A valine on one strand of the target, a rhodanese-like domain-containing protein from Actinomycetes, offered a binder both a nonpolar side chain and an accessible stretch of backbone. The starting design, a 66-residue minibinder, met this site with its second and third helices. All structures and changes in binding here were computed from predicted interfaces, and none was measured.

Target sequence: MSADDGSAISRLLAENRSSLRRVRPEELETARAAGALVVDIRPLEQRQRDGELPGAVVVDRNVLEWRLDPTSPHRLAIADDPERRVVLVCNEGYSSSLAARTLQLLGLVNATDLCGGFVAWRSTVGGCAAPPHQRGGRTGARSGVGSGRGRS

Starting binder sequence: MDFIDSLKDNNPPDDIAYLRDLLEIIRDAKREGETELASEYEDTLRNQARAFGIDEFLRRFEEYIS

Predicted starting complex, target first:
């Protein structure tokens, strides 16, 4: 998909991204370890097909704004700080950019997304499997990269 | 894990339904001998329950797998 095909949606995407401090795949774990809330907005079908993102919290795209707005009665318990960095992850990094800008308009001034989405992360960071089934589990370290993959 | 239905009294039903879905995935993975996959979904379930703030679920789940 060309980002510069002249369509209105491509222009909106570019405009929204100009307000985002987007996260590259190799930076994601460092951001999480520093306190960023990594939110996977992919539907279950995509997560079952492509694998889980270690350390992420899952929020359905359809209710995302209500679950992350700290003033919403429907907020996640963890969504209590409008200044916390939030990194949205969709499959290829398009819908997450639109959603991140919407969150900024709701007051989540540090909301952003993952460049290239889960697919880009898996292709670069997630491709490194630990030899003896290392679990990157609770720490969200890259050693969890091997978990959730290799089901071909 | 019958206790999950009782959690609907004090938590959003969709949150409880999602945790139930994760438990089903874990159970199915264990039945098929997919130990690593089961462990990955157990970690996802823990992160999710913490994000929802459902402390009783976390306590019961850790007792279940201990």
């Amino acid at each position: 998909m060309s980002a510069d095909d002249g369509s209105a949606i491509s222009r909106l995407l570019a405009e929204n991204r100009s307000s985002l401090r987007r996260v590259r795949p190799e930076e994601l774990e460092t951001a999480r370890a520093a306190g960023a809330l990594v939110v996977d907005i992919r539907p279950l079908e995509q997560r079952q097909r492509d694998g889980e993102l270690p350390g992420a919290v899952v929020v359905d795209r359809n209710v995302l704004e209500w679950r992350l707005d700290p003033t919403s009665p429907h907020r996640l318990a963890i969504a209590d700080d409008p200044e916390r960095r939030v990194v949205l992850v969709c499959n290829e990094g398009y819908s997450s950019s639109l959603a991140a800008r919407t969150l900024q308009l709701l007051g989540l001034v540090n909301a952003t997304d993952l460049c290239g989405g889960f697919v880009a992360w898996r292709s670069t960071v997630g491709g490194c499997a630990a030899p003896p089934h290392q679990r990157g589990g609770r720490t969200g370290a890259r050693s969890g990269v091997g978990s959730g993959r290799g089901r071909s | 894990m019958d206790f999950i239905d009782s959690l609907k009294d004090n938590n959003p039903p969709d949150d409880i339904a999602y945790l139930r879905d994760l438990l089903e995935i874990i159970r199915d993975a264990k039945r098929e001998g997919e130990t690593e996959l089961a462990s990955e979904y157990e970690d996802t379930l823990r992160n999710q329950a913490r994000a929802f703030g459902i402390d009783e679920f976390l306590r019961r789940f850790e007792e279940y797998i201990s």

The first step combined two replacements in the binder, Ile25Lys and Ala51Phe. Ile25, on helix 2, had grazed target Leu44 and Gln48. Ala51, on helix 3, had rested against target Val57 and Ile78, with backbone hydrogen bonds to Ala77 and Ile78. There was reason to expect that the pair made binding weaker than in the starting design. No reliable pose emerged, and both were dropped. A phenyl ring may have crowded the alanine's niche, though the two effects could not be separated.

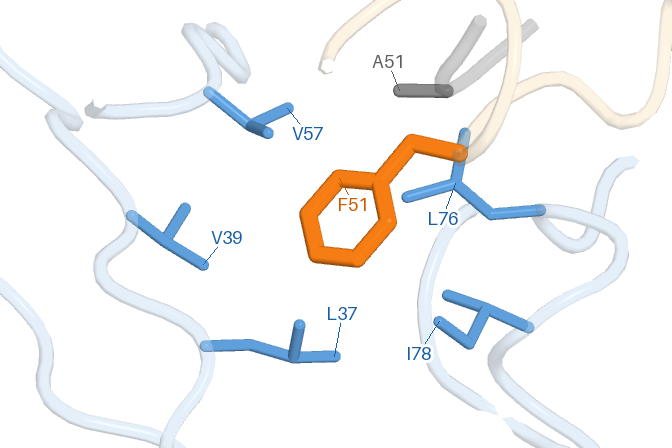
Ala51Phe near target Val57, Leu76 and Ile78, with the old side chain gray, the new one orange and the target's residues blue. These views use one predicted model apiece and draw its polar contacts as dashes; the text follows the consensus of the predictions, so the two can differ.

Step 2 made Gln48Leu on helix 3, where the binder's glutamine had lain against target Val58 and hydrogen-bonded to its backbone. This binder was predicted to underperform the best design so far, and its placement was uncertain. Leucine probably kept bulk beside the strand while offering the backbone no polar partner.

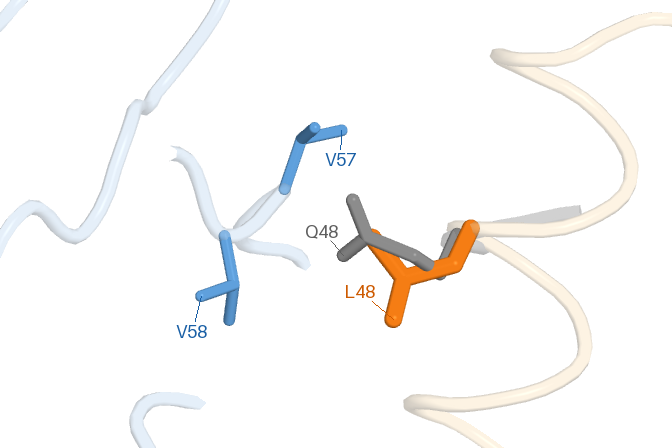
Gln48Leu beside target Val57 and Val58.

Step 3 paired Ile25Phe with Gln48Ile, changing the binder's light contact with target Leu44 and Gln48 and its hydrogen bond to Val58. Carrying both, the binder was expected to attach less firmly. It could not be placed with confidence. The branched, nonpolar isoleucine may have suited the strand poorly, but the new ring could also have contributed.

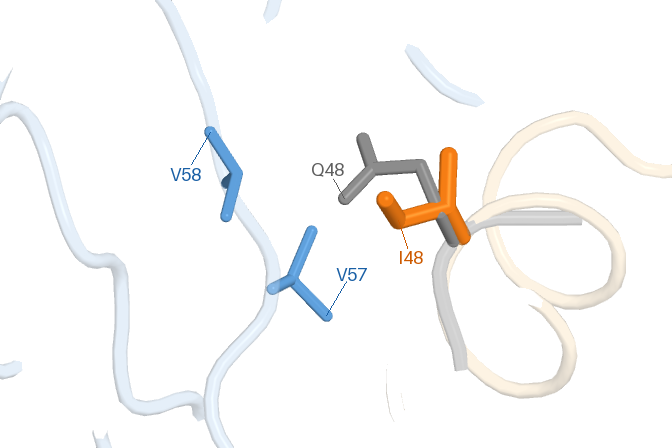
Gln48Ile beside target Val57 and Val58.

In step 4, Glu40Ile replaced a helix 3 glutamate that had just reached target Arg149. The prediction pointed to weaker binding, with no dependable pose. So faint a contact explained little, although an acid near an arginine may have supplied some attraction that isoleucine could not.

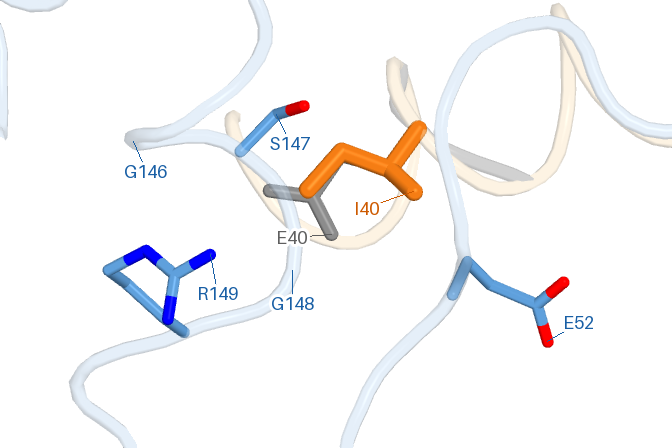
Glu40Ile with target Glu52 and the stretch from Gly146 to Arg149.

Step 5 tried Gln48Tyr, putting an aromatic ring in place of the amide that bonded to the backbone of target Val58. The variant was computed to fall behind the best design so far. Its contacts were unresolved. Tyrosine can donate a hydrogen bond, but its hydroxyl, at the far end of a rigid ring, was probably misplaced for this one.

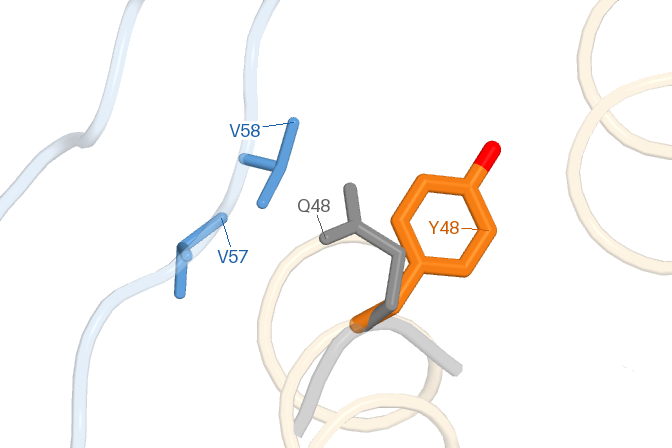
Gln48Tyr beside target Val57 and Val58.

Step 6 joined Asp15Ala to Phe52Trp. Binder Asp15, on helix 2, had formed a salt bridge with target Arg67, and Phe52, on helix 3, had leaned on target Leu76. With these replacements, the binder was predicted to hold on less firmly. No clear arrangement appeared. The lost charge pair, the larger ring or both could have been responsible.

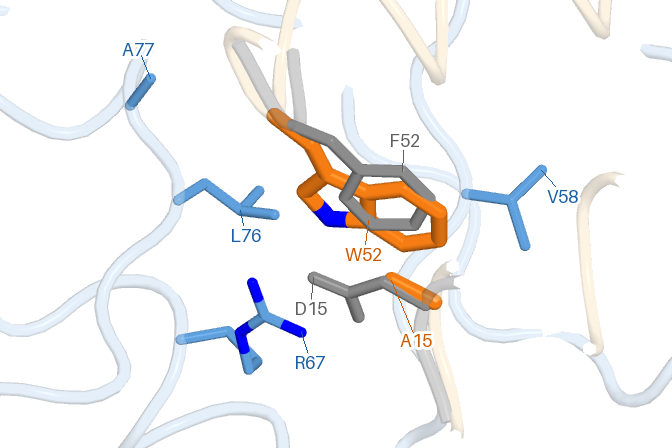
Phe52Trp and Asp15Ala with target Val58, Arg67, Leu76 and Ala77.

Glu36Phe, in step 7, changed a helix 3 residue that had only brushed target Gly146. There was reason to expect weaker binding. The pose was uncertain, and the marginal old contact did not account for the loss.

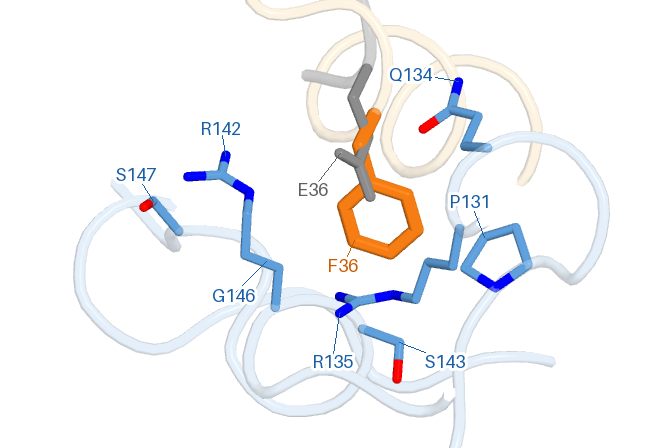
Glu36Phe near target Arg135, Arg142 and Gly146.

Step 8, Tyr18Phe, removed the hydroxyl from a helix 2 tyrosine that had hydrogen-bonded to target Arg47 and rested on Val58. The modelled binder underperformed the best design so far and had no trustworthy pose. Since the ring remained, the hydroxyl seemed to matter, perhaps because a directional bond helped to orient the helix.

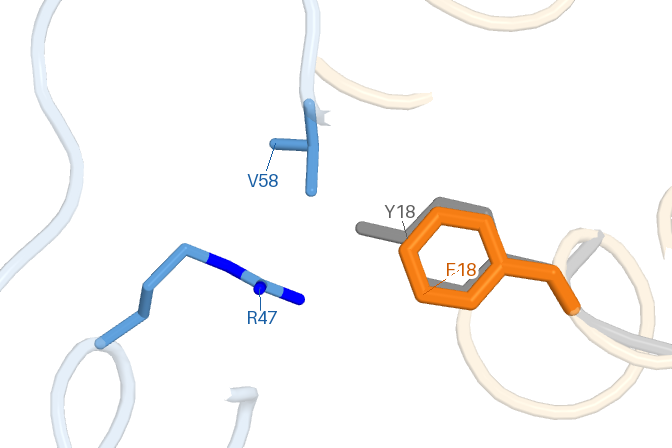
Tyr18Phe with target Arg47 and Val58.

Step 9 introduced Gln48Lys at the binder's contact with target Val58. Carrying the lysine, the binder was expected to attach less firmly. No new contacts could be assigned. Lysine can donate hydrogen bonds too, but confining a long, charged side chain beside the target's valines was probably costly.

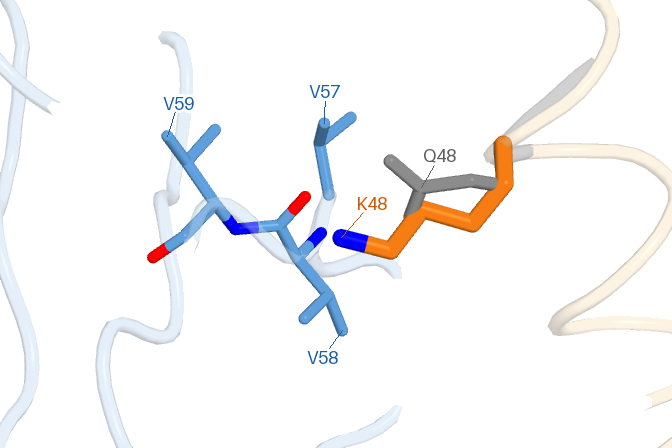
Gln48Lys beside target Val57, Val58 and Val59.

In step 10, Gln48Phe replaced the same glutamine, the partner of the target's Val58 backbone. The calculation suggested weaker binding and left the placement unsettled. As with tyrosine, a large ring seemed a poor fit against the strand, despite the nonpolar side chains nearby.

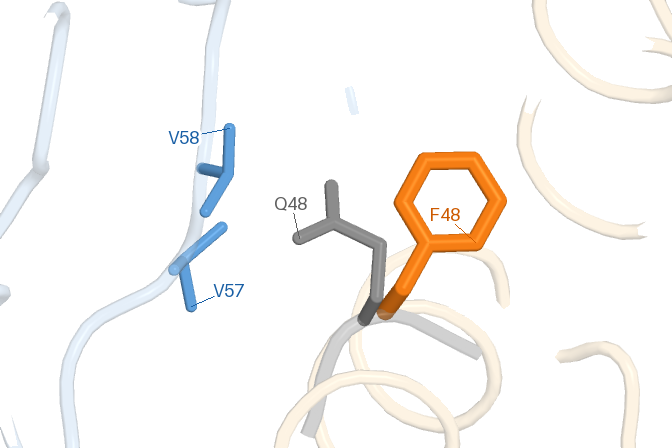
Gln48Phe beside target Val57 and Val58.

Step 11 combined Ile25Lys, at the fringe contact with target Leu44 and Gln48, with Gln48Phe, opposite target Val58. This binder was predicted to trail the best design so far, and no convincing pose was found. The phenylalanine had already been unfavorable alone, and the lysine did not rescue it.

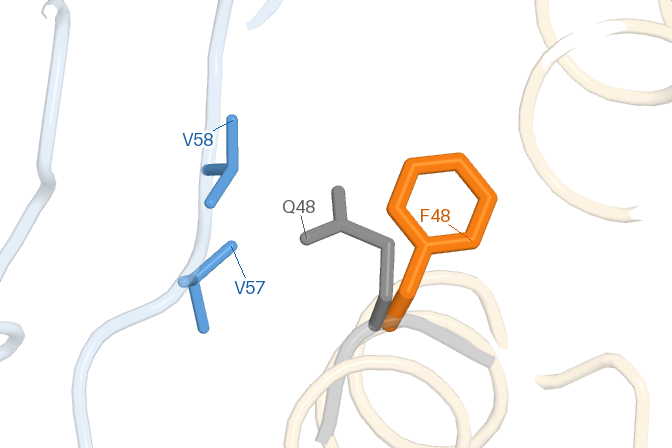
Gln48Phe, from the paired replacement, beside target Val57 and Val58.

Step 12 made Ala51Lys, where the binder's methyl group had nestled against target Val57 and Ile78 and its backbone had bonded to the target loop. The binder was expected to attach less firmly. Its position was unresolved. Backbone hydrogen bonds need a close approach, which probably left little room for a long side chain, especially a charged one in nonpolar surroundings.

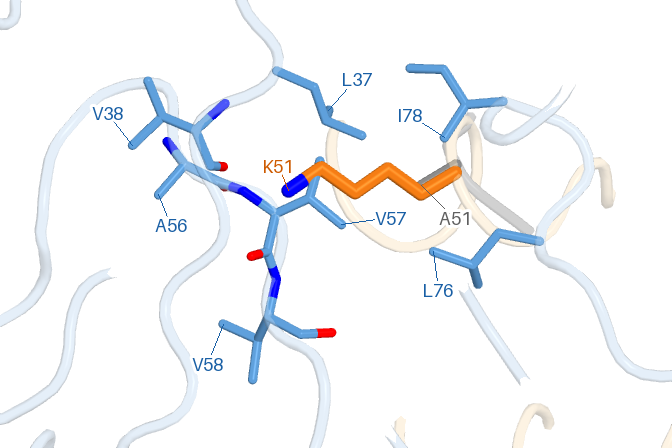
Ala51Lys among target Val57, Leu76 and Ile78.

Step 13, Phe52Tyr, added a hydroxyl to the binder ring that lay on target Leu76. There was reason to expect that this made binding stronger, and the replacement was carried forward. The pose shifted, with Tyr52 still against Leu76. Tyrosine may have kept the packing while giving the ring a tip better suited to polar surroundings, though no new hydrogen bond appeared at this stage.

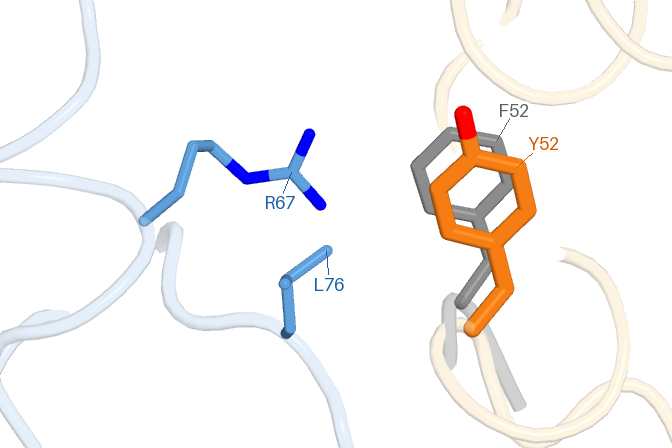
Phe52Tyr with target Arg67 and Leu76.

Step 14 added Leu37Lys on helix 3, where the binder's leucine had made no lasting contact with the target. The variant was predicted to outbind the best design so far, so Lys37 was kept alongside Tyr52. The pose shifted again, but the lysine found no steady partner either. Direct contacts did not explain the gain; a change in surface charge was one possibility.

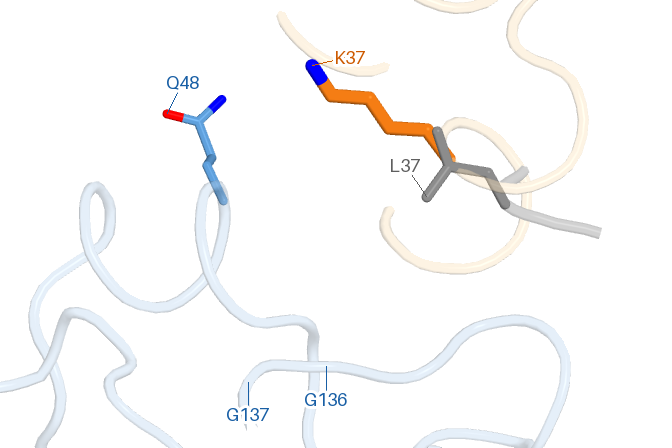
Leu37Lys with target Gln48, Gly136 and Gly137.

In step 15, Ala51Thr altered the binder's contact with target Val57 and Ile78. Carrying threonine, the binder was expected to attach far less firmly. No reliable pose remained. Together with the phenylalanine and lysine variants, this suggested a space too tight even for a small branched side chain.

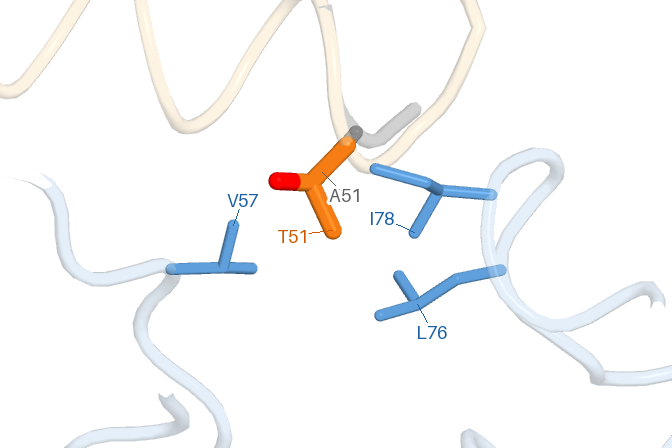
Ala51Thr among target Val57, Leu76 and Ile78.

Step 16 brought in Asn47Met and Gly53Met. Binder Asn47, on helix 3, had skimmed target Gly55, Ala56 and Val57, while Gly53, in the following loop, had grazed target Ala77. There was reason to expect much weaker binding. The complex was poorly defined. Losing an amide near the target backbone or losing glycine's flexibility could each have hurt, and neither was tested alone.

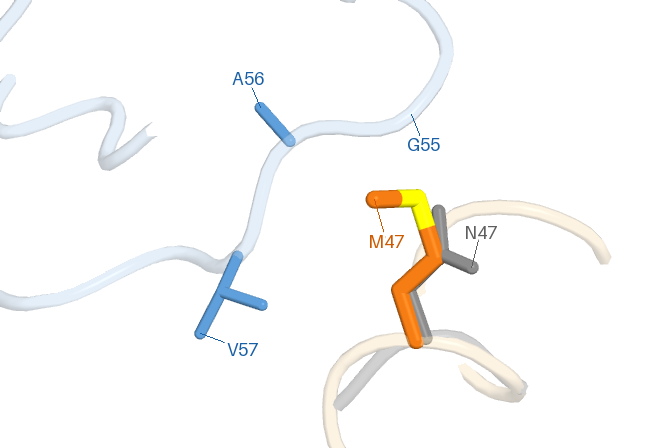
Asn47Met beside target Gly55, Ala56 and Val57.

Step 17 tested Asp15Tyr, replacing the binder's salt-bridge partner for target Arg67. The variant was predicted to underperform the best design so far by a wide margin and could not be positioned reliably. A neutral, bulky ring was apparently no substitute for a carboxylate facing the arginine.

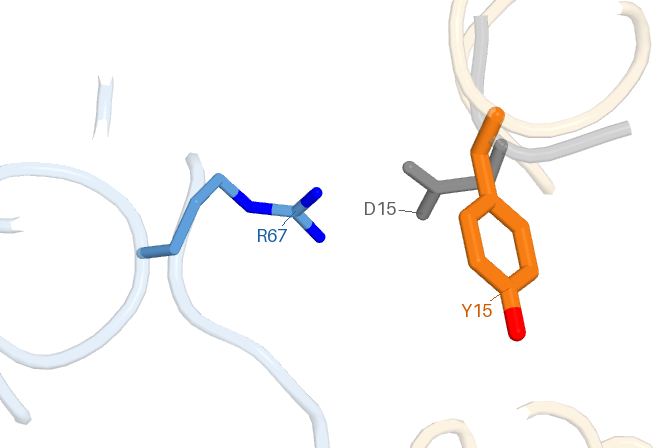
Asp15Tyr opposite target Arg67.

Step 18 combined Asp21Glu with Gln48Ala. Binder Asp21, on helix 2, had lacked a steady target contact, whereas Gln48 had been the hydrogen-bond partner of target Val58. Carrying both, the binder was predicted to attach far more firmly, and both were kept.

The pose was now different. Glu21 formed a salt bridge with target Arg47, although it also lay near the like charge of target Glu52, and Ala48 made only light contact with target Ala56 and Val57. Glutamate's extra methylene may have supplied the reach, while alanine, unlike the larger residues tried there, may have let the helix settle differently against the strand. Neither replacement could be credited alone.

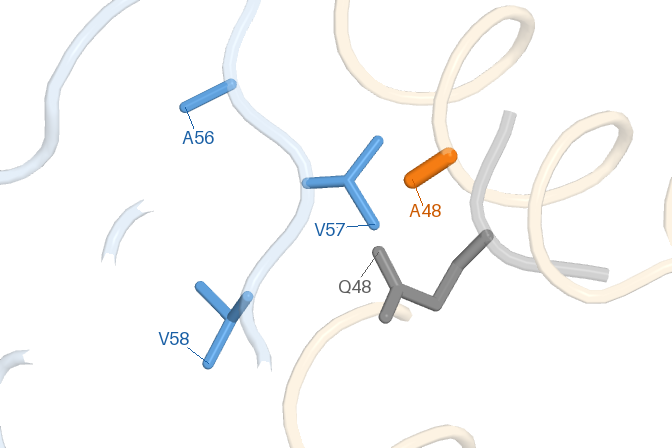
Gln48Ala beside target Ala56, Val57 and Val58.

Step 19 made Gly53Tyr at the binder's loop glycine, which had lightly touched target Ala77. The prediction gave reason to expect much weaker binding, with no credible pose, and the replacement was dropped. Glycine permits backbone angles that other residues resist, and the end of helix 3 may have needed them, which would also fit the methionine variant.

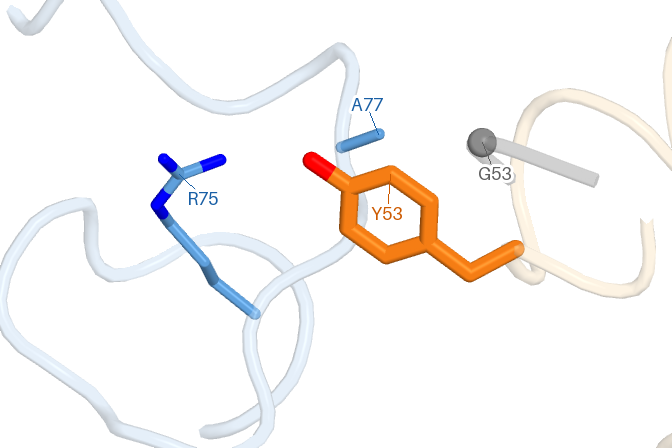
Gly53Tyr near target Arg75 and Ala77.

The best design overall came from step 18 and carried Asp21Glu, Leu37Lys, Gln48Ala and Phe52Tyr. It was predicted to bind far better than the start, with a confidently modelled interface.

Final binder sequence: MDFIDSLKDNNPPDDIAYLRELLEIIRDAKREGETEKASEYEDTLRNAARAYGIDEFLRRFEEYIS

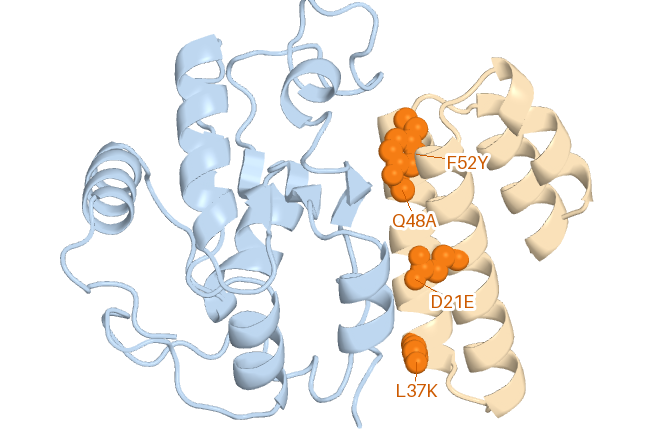
The whole final complex, with the target pale blue, the binder pale orange and the side chains that differ from the start as orange spheres.

Against this target, the predictions favored a binder that covered nonpolar side chains while hydrogen-bonding to the backbone beside them. Tyrosine suited binder positions 18 and 52. In the final pose, Tyr18 lay on target Val57 and Val58 and bonded to the Ala56 backbone, while Tyr52 lay on target Val57 and Leu76 and bonded to the Val58 backbone. Binder Thr44 and Asn47 bonded to the backbone of target Gly55, and Tyr41 to that of target Glu52. Binder Ile25 and Glu40 added packing against target Glu52 and Pro54, respectively.

The predictions also favored acids at binder positions 15 and 21, facing target Arg67 and Arg47, and tolerated binder Asp14 near target Asp60 and Glu21 near target Glu52. Small residues were preferred at the close approaches: alanine at 51 against target Val57 and Ile78, glycine at 53 and, at least alongside Glu21, alanine at 48. They argued against larger side chains at 51 or 53, bulky nonpolar, aromatic or lysine side chains at 48, hydrophobic replacements for the glutamates at 36 and 40, and any loss of the Tyr18 hydroxyl or the Asp15 charge.